Researcher: The target is a Sel1 repeat family protein from Acinetobacter wanghuae, with this sequence: MFSKEQDFALKSIEGEADQSFHNAQNFEFLCAKAPQLSIYTPSHIIKLNQTNSDQRNAMWHYLNAALKGHAQAQYKLGLSYLEGDLGADRNYRYAEQWLMKAKQQGYQPAANALAKAYSQLAL

The starting design is a 94-residue minibinder: SLKALVAEAKAPRDALLQVAMSAFDMKGNGVSITQETVDAFKQQLEEIAKSPVYEKLAEAVKGNPDALARVERAKKRFKTMKEDIEDELEILLN

How does it sit?

Modeller: All structures and binding effects here are predictions, and no binder has been made or tested. The binder presents helices 1 and 4. Helix 1 runs from the target's Gln6, past Ile13 and Glu16, to a largely nonpolar patch around Met59, Trp60, Leu63 and Leu67. Helix 4 runs alongside, from the target's Lys11 and Glu14, past Lys68, to Tyr94 and Lys101. Each step is compared with the reference, the best design so far.

Researcher: What does the substitution Arg77 to Gln do, in the binder's helix 4?

Modeller: Predicted binding is about the same, so the starting design remains the reference. Arg77 lies against the target's Lys68 and Gly69, whereas Gln hydrogen-bonds to the Lys68 backbone. Elsewhere, helix 1 gains contacts and the binder's Asp87 loses its salt bridge to target Lys101. These changes may offset each other.

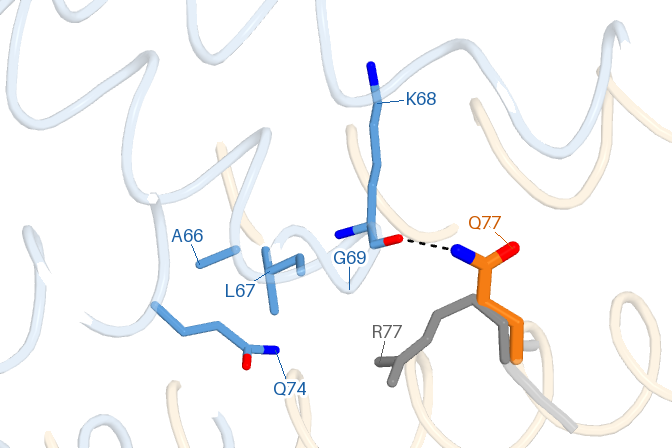
Arg77 to Gln near target Lys68 and Gly69, with the old side chain gray, the new one orange and target residues blue. In every panel, a dashed line is a polar contact in that particular model; the text counts only contacts that most of the models share.

Researcher: And Met81 to Ile, one turn along?

Modeller: That design is predicted to bind worse and is set aside. Met81 touches both Leu67 and Lys68 of the target, while Ile keeps only Leu67. Ile is also hydrophobic, but it is shorter and branches near the backbone, so it probably lacks the reach.

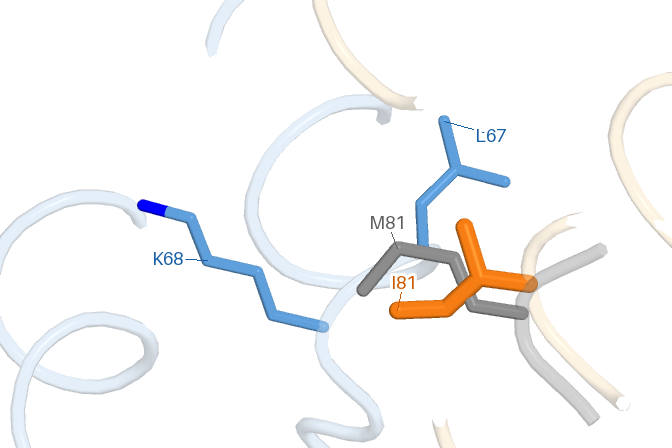
Met81 to Ile beside target Leu67 and Lys68.

Researcher: What about Val6 to Phe, in helix 1?

Modeller: Predicted binding is weaker, and Val stays. Val6 nestles against the target's Ala9 and Ile13; Phe keeps Ala9 but trades Ile13 for Gln6. The binder's Lys10 also loses its hydrogen bond to target Ser12, and its Arg70 lets go of target Lys11 and Glu14. Despite gains elsewhere, the ring seems too bulky to leave its neighbours in place.

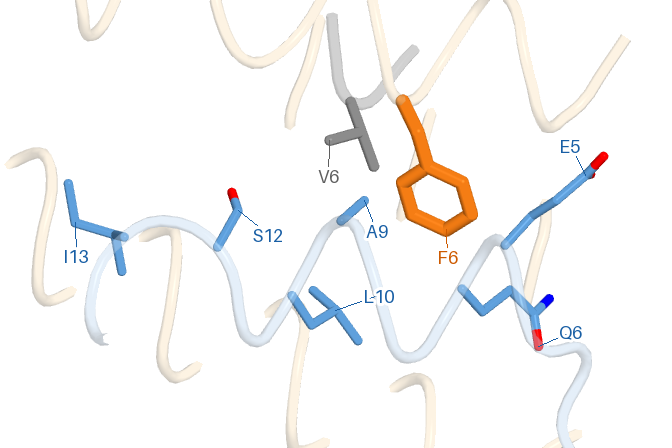
Val6 to Phe with target Gln6, Ala9 and Ile13.

Researcher: How does Arg13 to Lys fare, on the same helix?

Modeller: It is predicted to bind worse, so Arg is kept. Both side chains hydrogen-bond to the backbone of the target's Ile13, but only Arg also forms a salt bridge with Glu16. Its broad guanidinium group can probably serve both partners more easily than a single amine can.

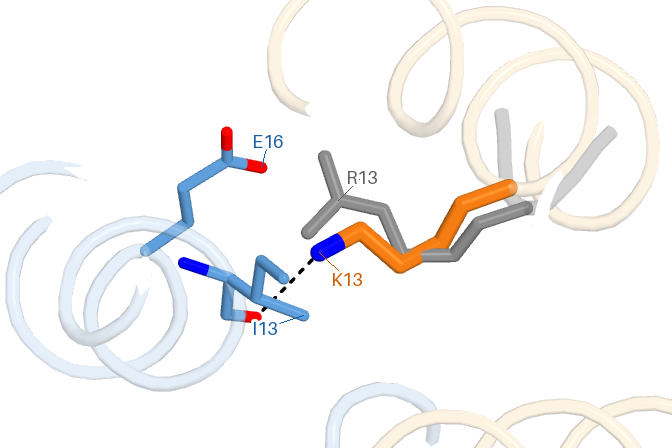
Arg13 to Lys beside target Ile13 and Glu16.

Researcher: Further along helix 1, what happens with Phe24 to Ser?

Modeller: Predicted binding is much weaker, and the substitution is dropped. Phe24 rests against the target's Met59, Trp60 and Leu63, while Ser only grazes Leu63. A small polar group presumably leaves this hydrophobic surface uncovered.

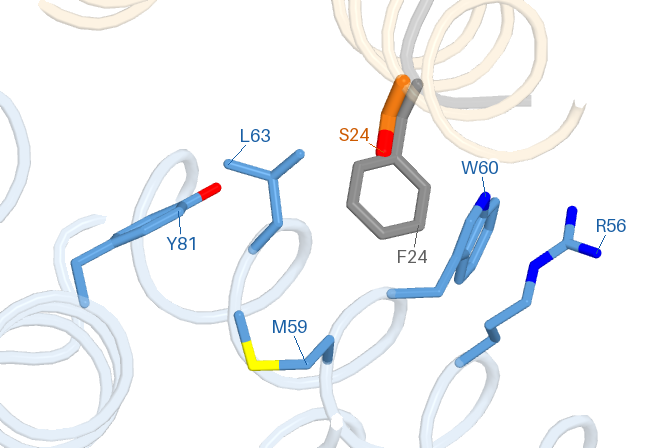
Phe24 to Ser facing target Met59, Trp60 and Leu63.

Researcher: And Gln18 to Glu, also in helix 1?

Modeller: There is no real change in predicted binding, so the reference stands. Neither side chain makes a lasting contact with the target, which probably explains why the added charge matters little. The binder's Glu88 loses touch with target Tyr94, at no evident cost.

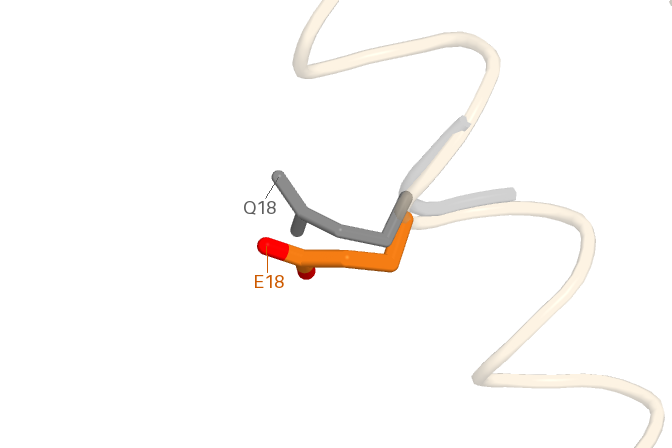
Gln18 to Glu, with no target residue close enough to be drawn.

Researcher: What about its neighbour, Leu17 to His?

Modeller: This one is predicted to bind much worse, and Leu stays. Leu17 sits against the target's Leu67 and Lys68. With His, the binder cannot be placed reliably on the target, so there are no new contacts to interpret. A plausible reason is that a polar ring fits poorly where an aliphatic side chain meets a leucine.

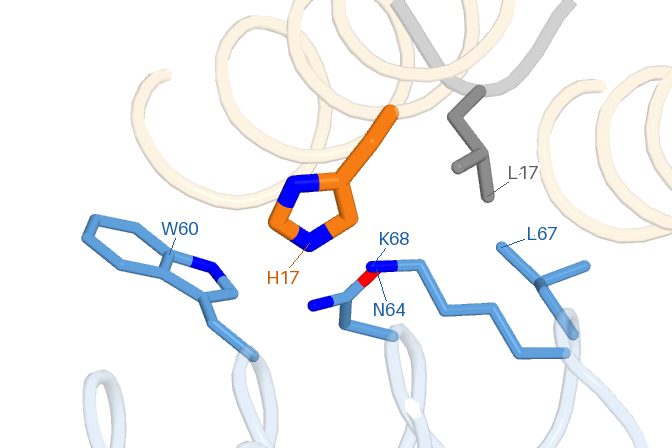
Leu17 to His near target Leu67 and Lys68.

Researcher: What does Met21 to Arg do, a turn further on?

Modeller: Predicted binding is stronger, and this design becomes the reference. Met21 touches the target's Trp60, Leu63 and Asn64, whereas Arg keeps only Trp60. Around it, the binder's Ala20 now meets Trp60, and Phe24 exchanges target Leu63 for Arg56. A positive group can interact favorably with a tryptophan ring, so that pairing or the local repacking may be responsible, though the contacts do not settle it.

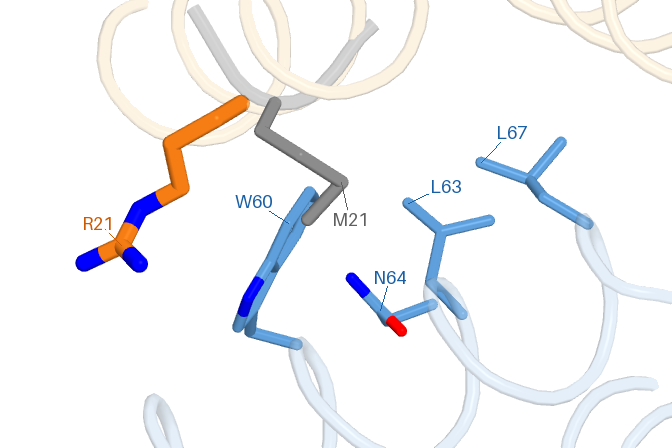
Met21 to Arg with target Trp60, Leu63 and Asn64.

Researcher: With Arg21 in place, how about Met81 to Gln?

Modeller: The design is predicted to bind far worse, so Met is retained. Like Ile, Gln keeps the target's Leu67 and loses Lys68, and here the binder's Arg77 loses Lys68 too. Gln is close to Met in length but ends in a polar amide. Together, the two substitutions suggest this position needs both reach and nonpolar character.

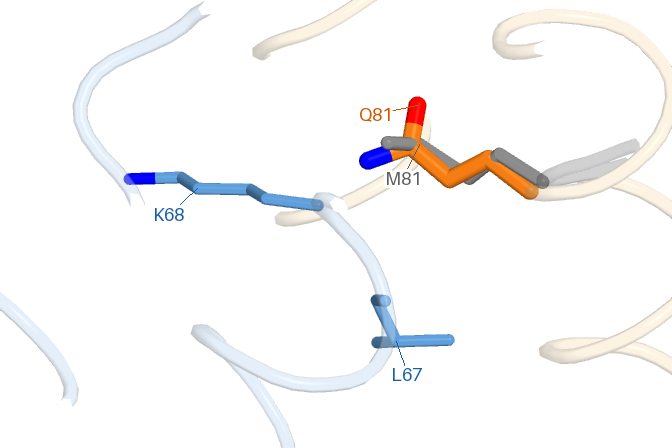
Met81 to Gln beside target Leu67 and Lys68.

Researcher: And Ile91 to Gln, near the end of helix 4?

Modeller: Predicted binding holds level, and the reference keeps Ile. There, Ile91 touches the target's Arg93 and Tyr94, while Gln retains just Tyr94. This position lies at the edge of the interface, where a polar tip can probably stay in water.

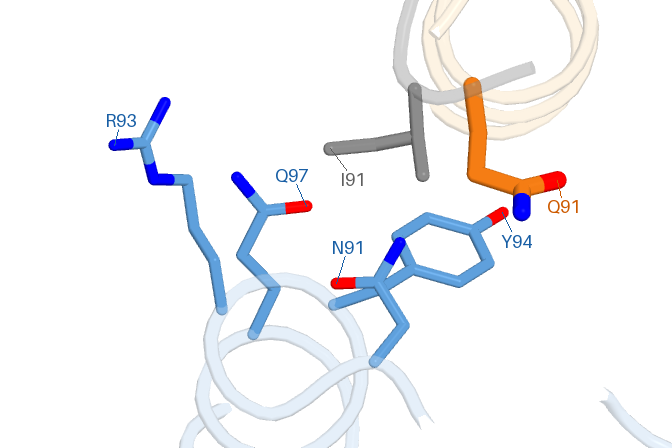
Ile91 to Gln near target Arg93 and Tyr94.

Researcher: What about Ile91 to Met?

Modeller: It is predicted to bind about as well as the reference and is not adopted. Met preserves the contacts with both Arg93 and Tyr94 of the target. Since branched, unbranched and polar side chains perform alike, the position appears tolerant.

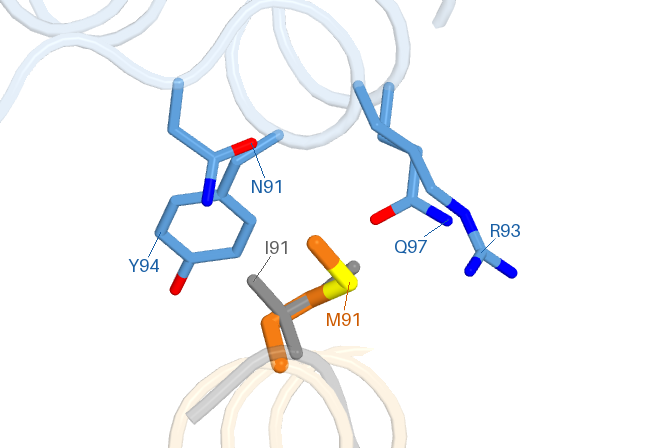
Ile91 to Met near target Arg93 and Tyr94.

Researcher: One turn back, what happens with Glu88 to Met?

Modeller: This design is predicted to bind better and becomes the reference, carrying Arg21 and Met88. Glu88 touches the target's Leu63 and Tyr94 and hydrogen-bonds to the tyrosine. Met keeps only Leu63. The likely benefit is a nonpolar partner for that leucine: shielding a carboxylate from water can cost more than its hydrogen bond repays.

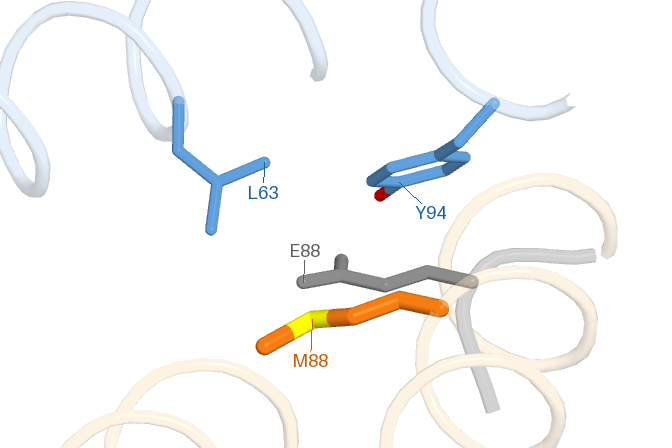
Glu88 to Met with target Leu63 and Tyr94.

Researcher: Back in helix 1, what does Arg21 to Lys do?

Modeller: Predicted binding is essentially unchanged, and Arg stays. Lys lies against the target's Trp60 just as Arg does. That fits the idea that a long, positively charged side chain suits this ring, with no particular need for guanidinium.

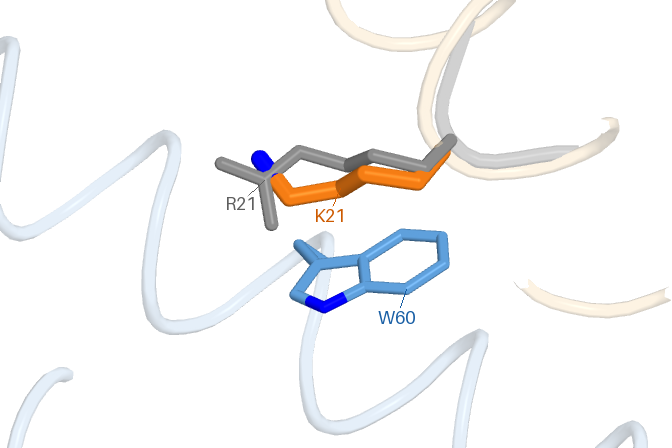
Arg21 to Lys beside target Trp60.

Researcher: How does Arg77 to Gln fare on the present reference?

Modeller: Again it is predicted to bind about equally well, and it is not carried forward. Arg77 lies against the target's Lys68 and Gly69, while this time Gln only brushes Lys68, without the backbone hydrogen bond. Neither arrangement seems to contribute much.

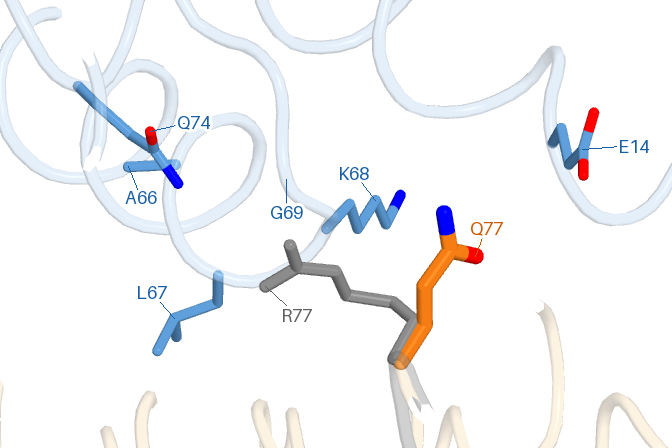
Arg77 to Gln near target Lys68 and Gly69.

Researcher: And Arg70 to Leu, earlier in helix 4?

Modeller: Predicted binding stays much the same, as the reference keeps Arg. Arg70 forms salt bridges with the target's Asp7 and Glu14 but also sits close to the positive Lys11. Leu simply rests against Lys11. Losing the attraction may be balanced by losing the repulsion, and exposed salt bridges are often worth little.

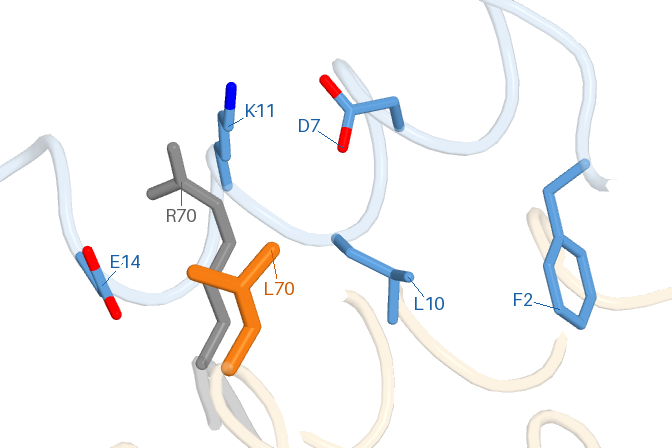
Arg70 to Leu with target Asp7, Lys11 and Glu14.

Researcher: What about Arg77 to Lys?

Modeller: It is predicted to bind neither better nor worse, so the reference is unchanged. Lys loses Arg's contact with the target's Gly69 and makes only glancing contact with Lys68. With Gln behaving similarly, neither the charge nor Arg's snugger fit appears important.

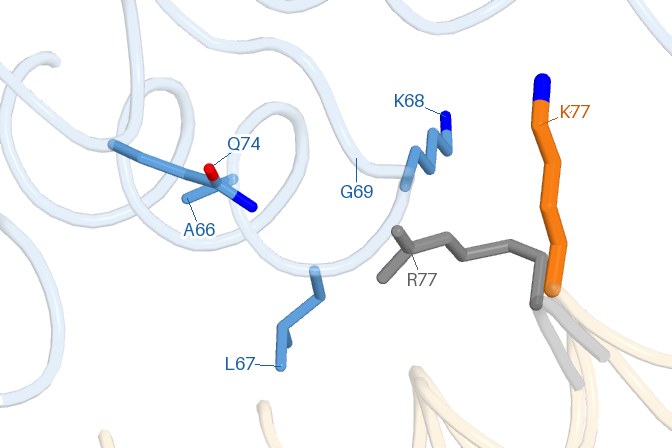
Arg77 to Lys near target Lys68 and Gly69.

Researcher: And in helix 1, Phe24 to Gln?

Modeller: Predicted binding is weaker, and Phe is kept. In this reference, Phe24 covers the target's Arg56, Met59 and Trp60, and its backbone hydrogen-bonds to Arg56. Gln only skims Met59, Trp60 and Leu63, and the binder's Ala20 loses Trp60. As with Ser, a polar side chain seems unable to replace the broad nonpolar ring.

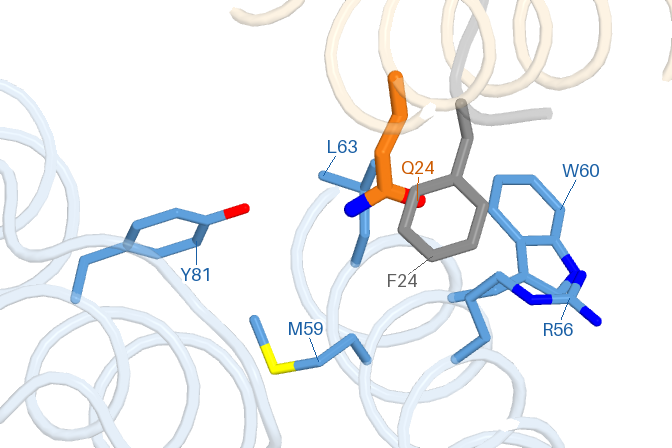
Phe24 to Gln facing target Arg56, Met59, Trp60 and Leu63.

Researcher: Which design is best overall?

Modeller: The one combining Met21 to Arg and Glu88 to Met. It is predicted to bind better than the start, and its interface is modelled with confidence. Its sequence is: SLKALVAEAKAPRDALLQVARSAFDMKGNGVSITQETVDAFKQQLEEIAKSPVYEKLAEAVKGNPDALARVERAKKRFKTMKEDIEDMLEILLN

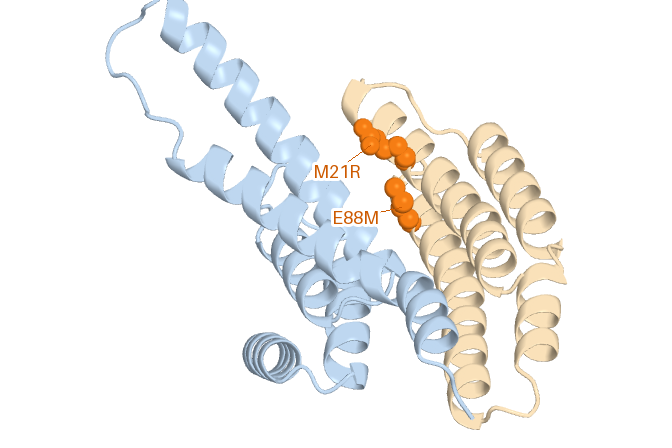
The final complex, with the target pale blue, the binder pale orange and the substituted side chains, Arg21 and Met88, as orange spheres.

Researcher: So what does this target want from a binder?

Modeller: The predictions favor nonpolar cover for the target's patch from Met59 to Leu67. On the binder, that means aromatic Phe24 against Met59 and Trp60, aliphatic Leu17 against Leu67, long and flexible Met81 across Leu67 and Lys68, and Met rather than Glu at position 88, beside Leu63. Binder position 21 favors a long positive side chain, Arg or Lys, against target Trp60. Toward the target's first helix, they favor compact Val6 on the binder, and Arg13 for its salt bridge to target Glu16.

Binder positions 18, 70, 77 and 91 tolerate the substitutions tried without improving. The predictions argue most strongly against polar replacements at 17, 24 and 81, and also against a bulky ring at 6, Lys at 13 and a shorter, branched side chain at 81. Both gains in predicted binding come with the substituted residue touching less of the target, which suggests that well-matched chemistry matters more here than adding contacts.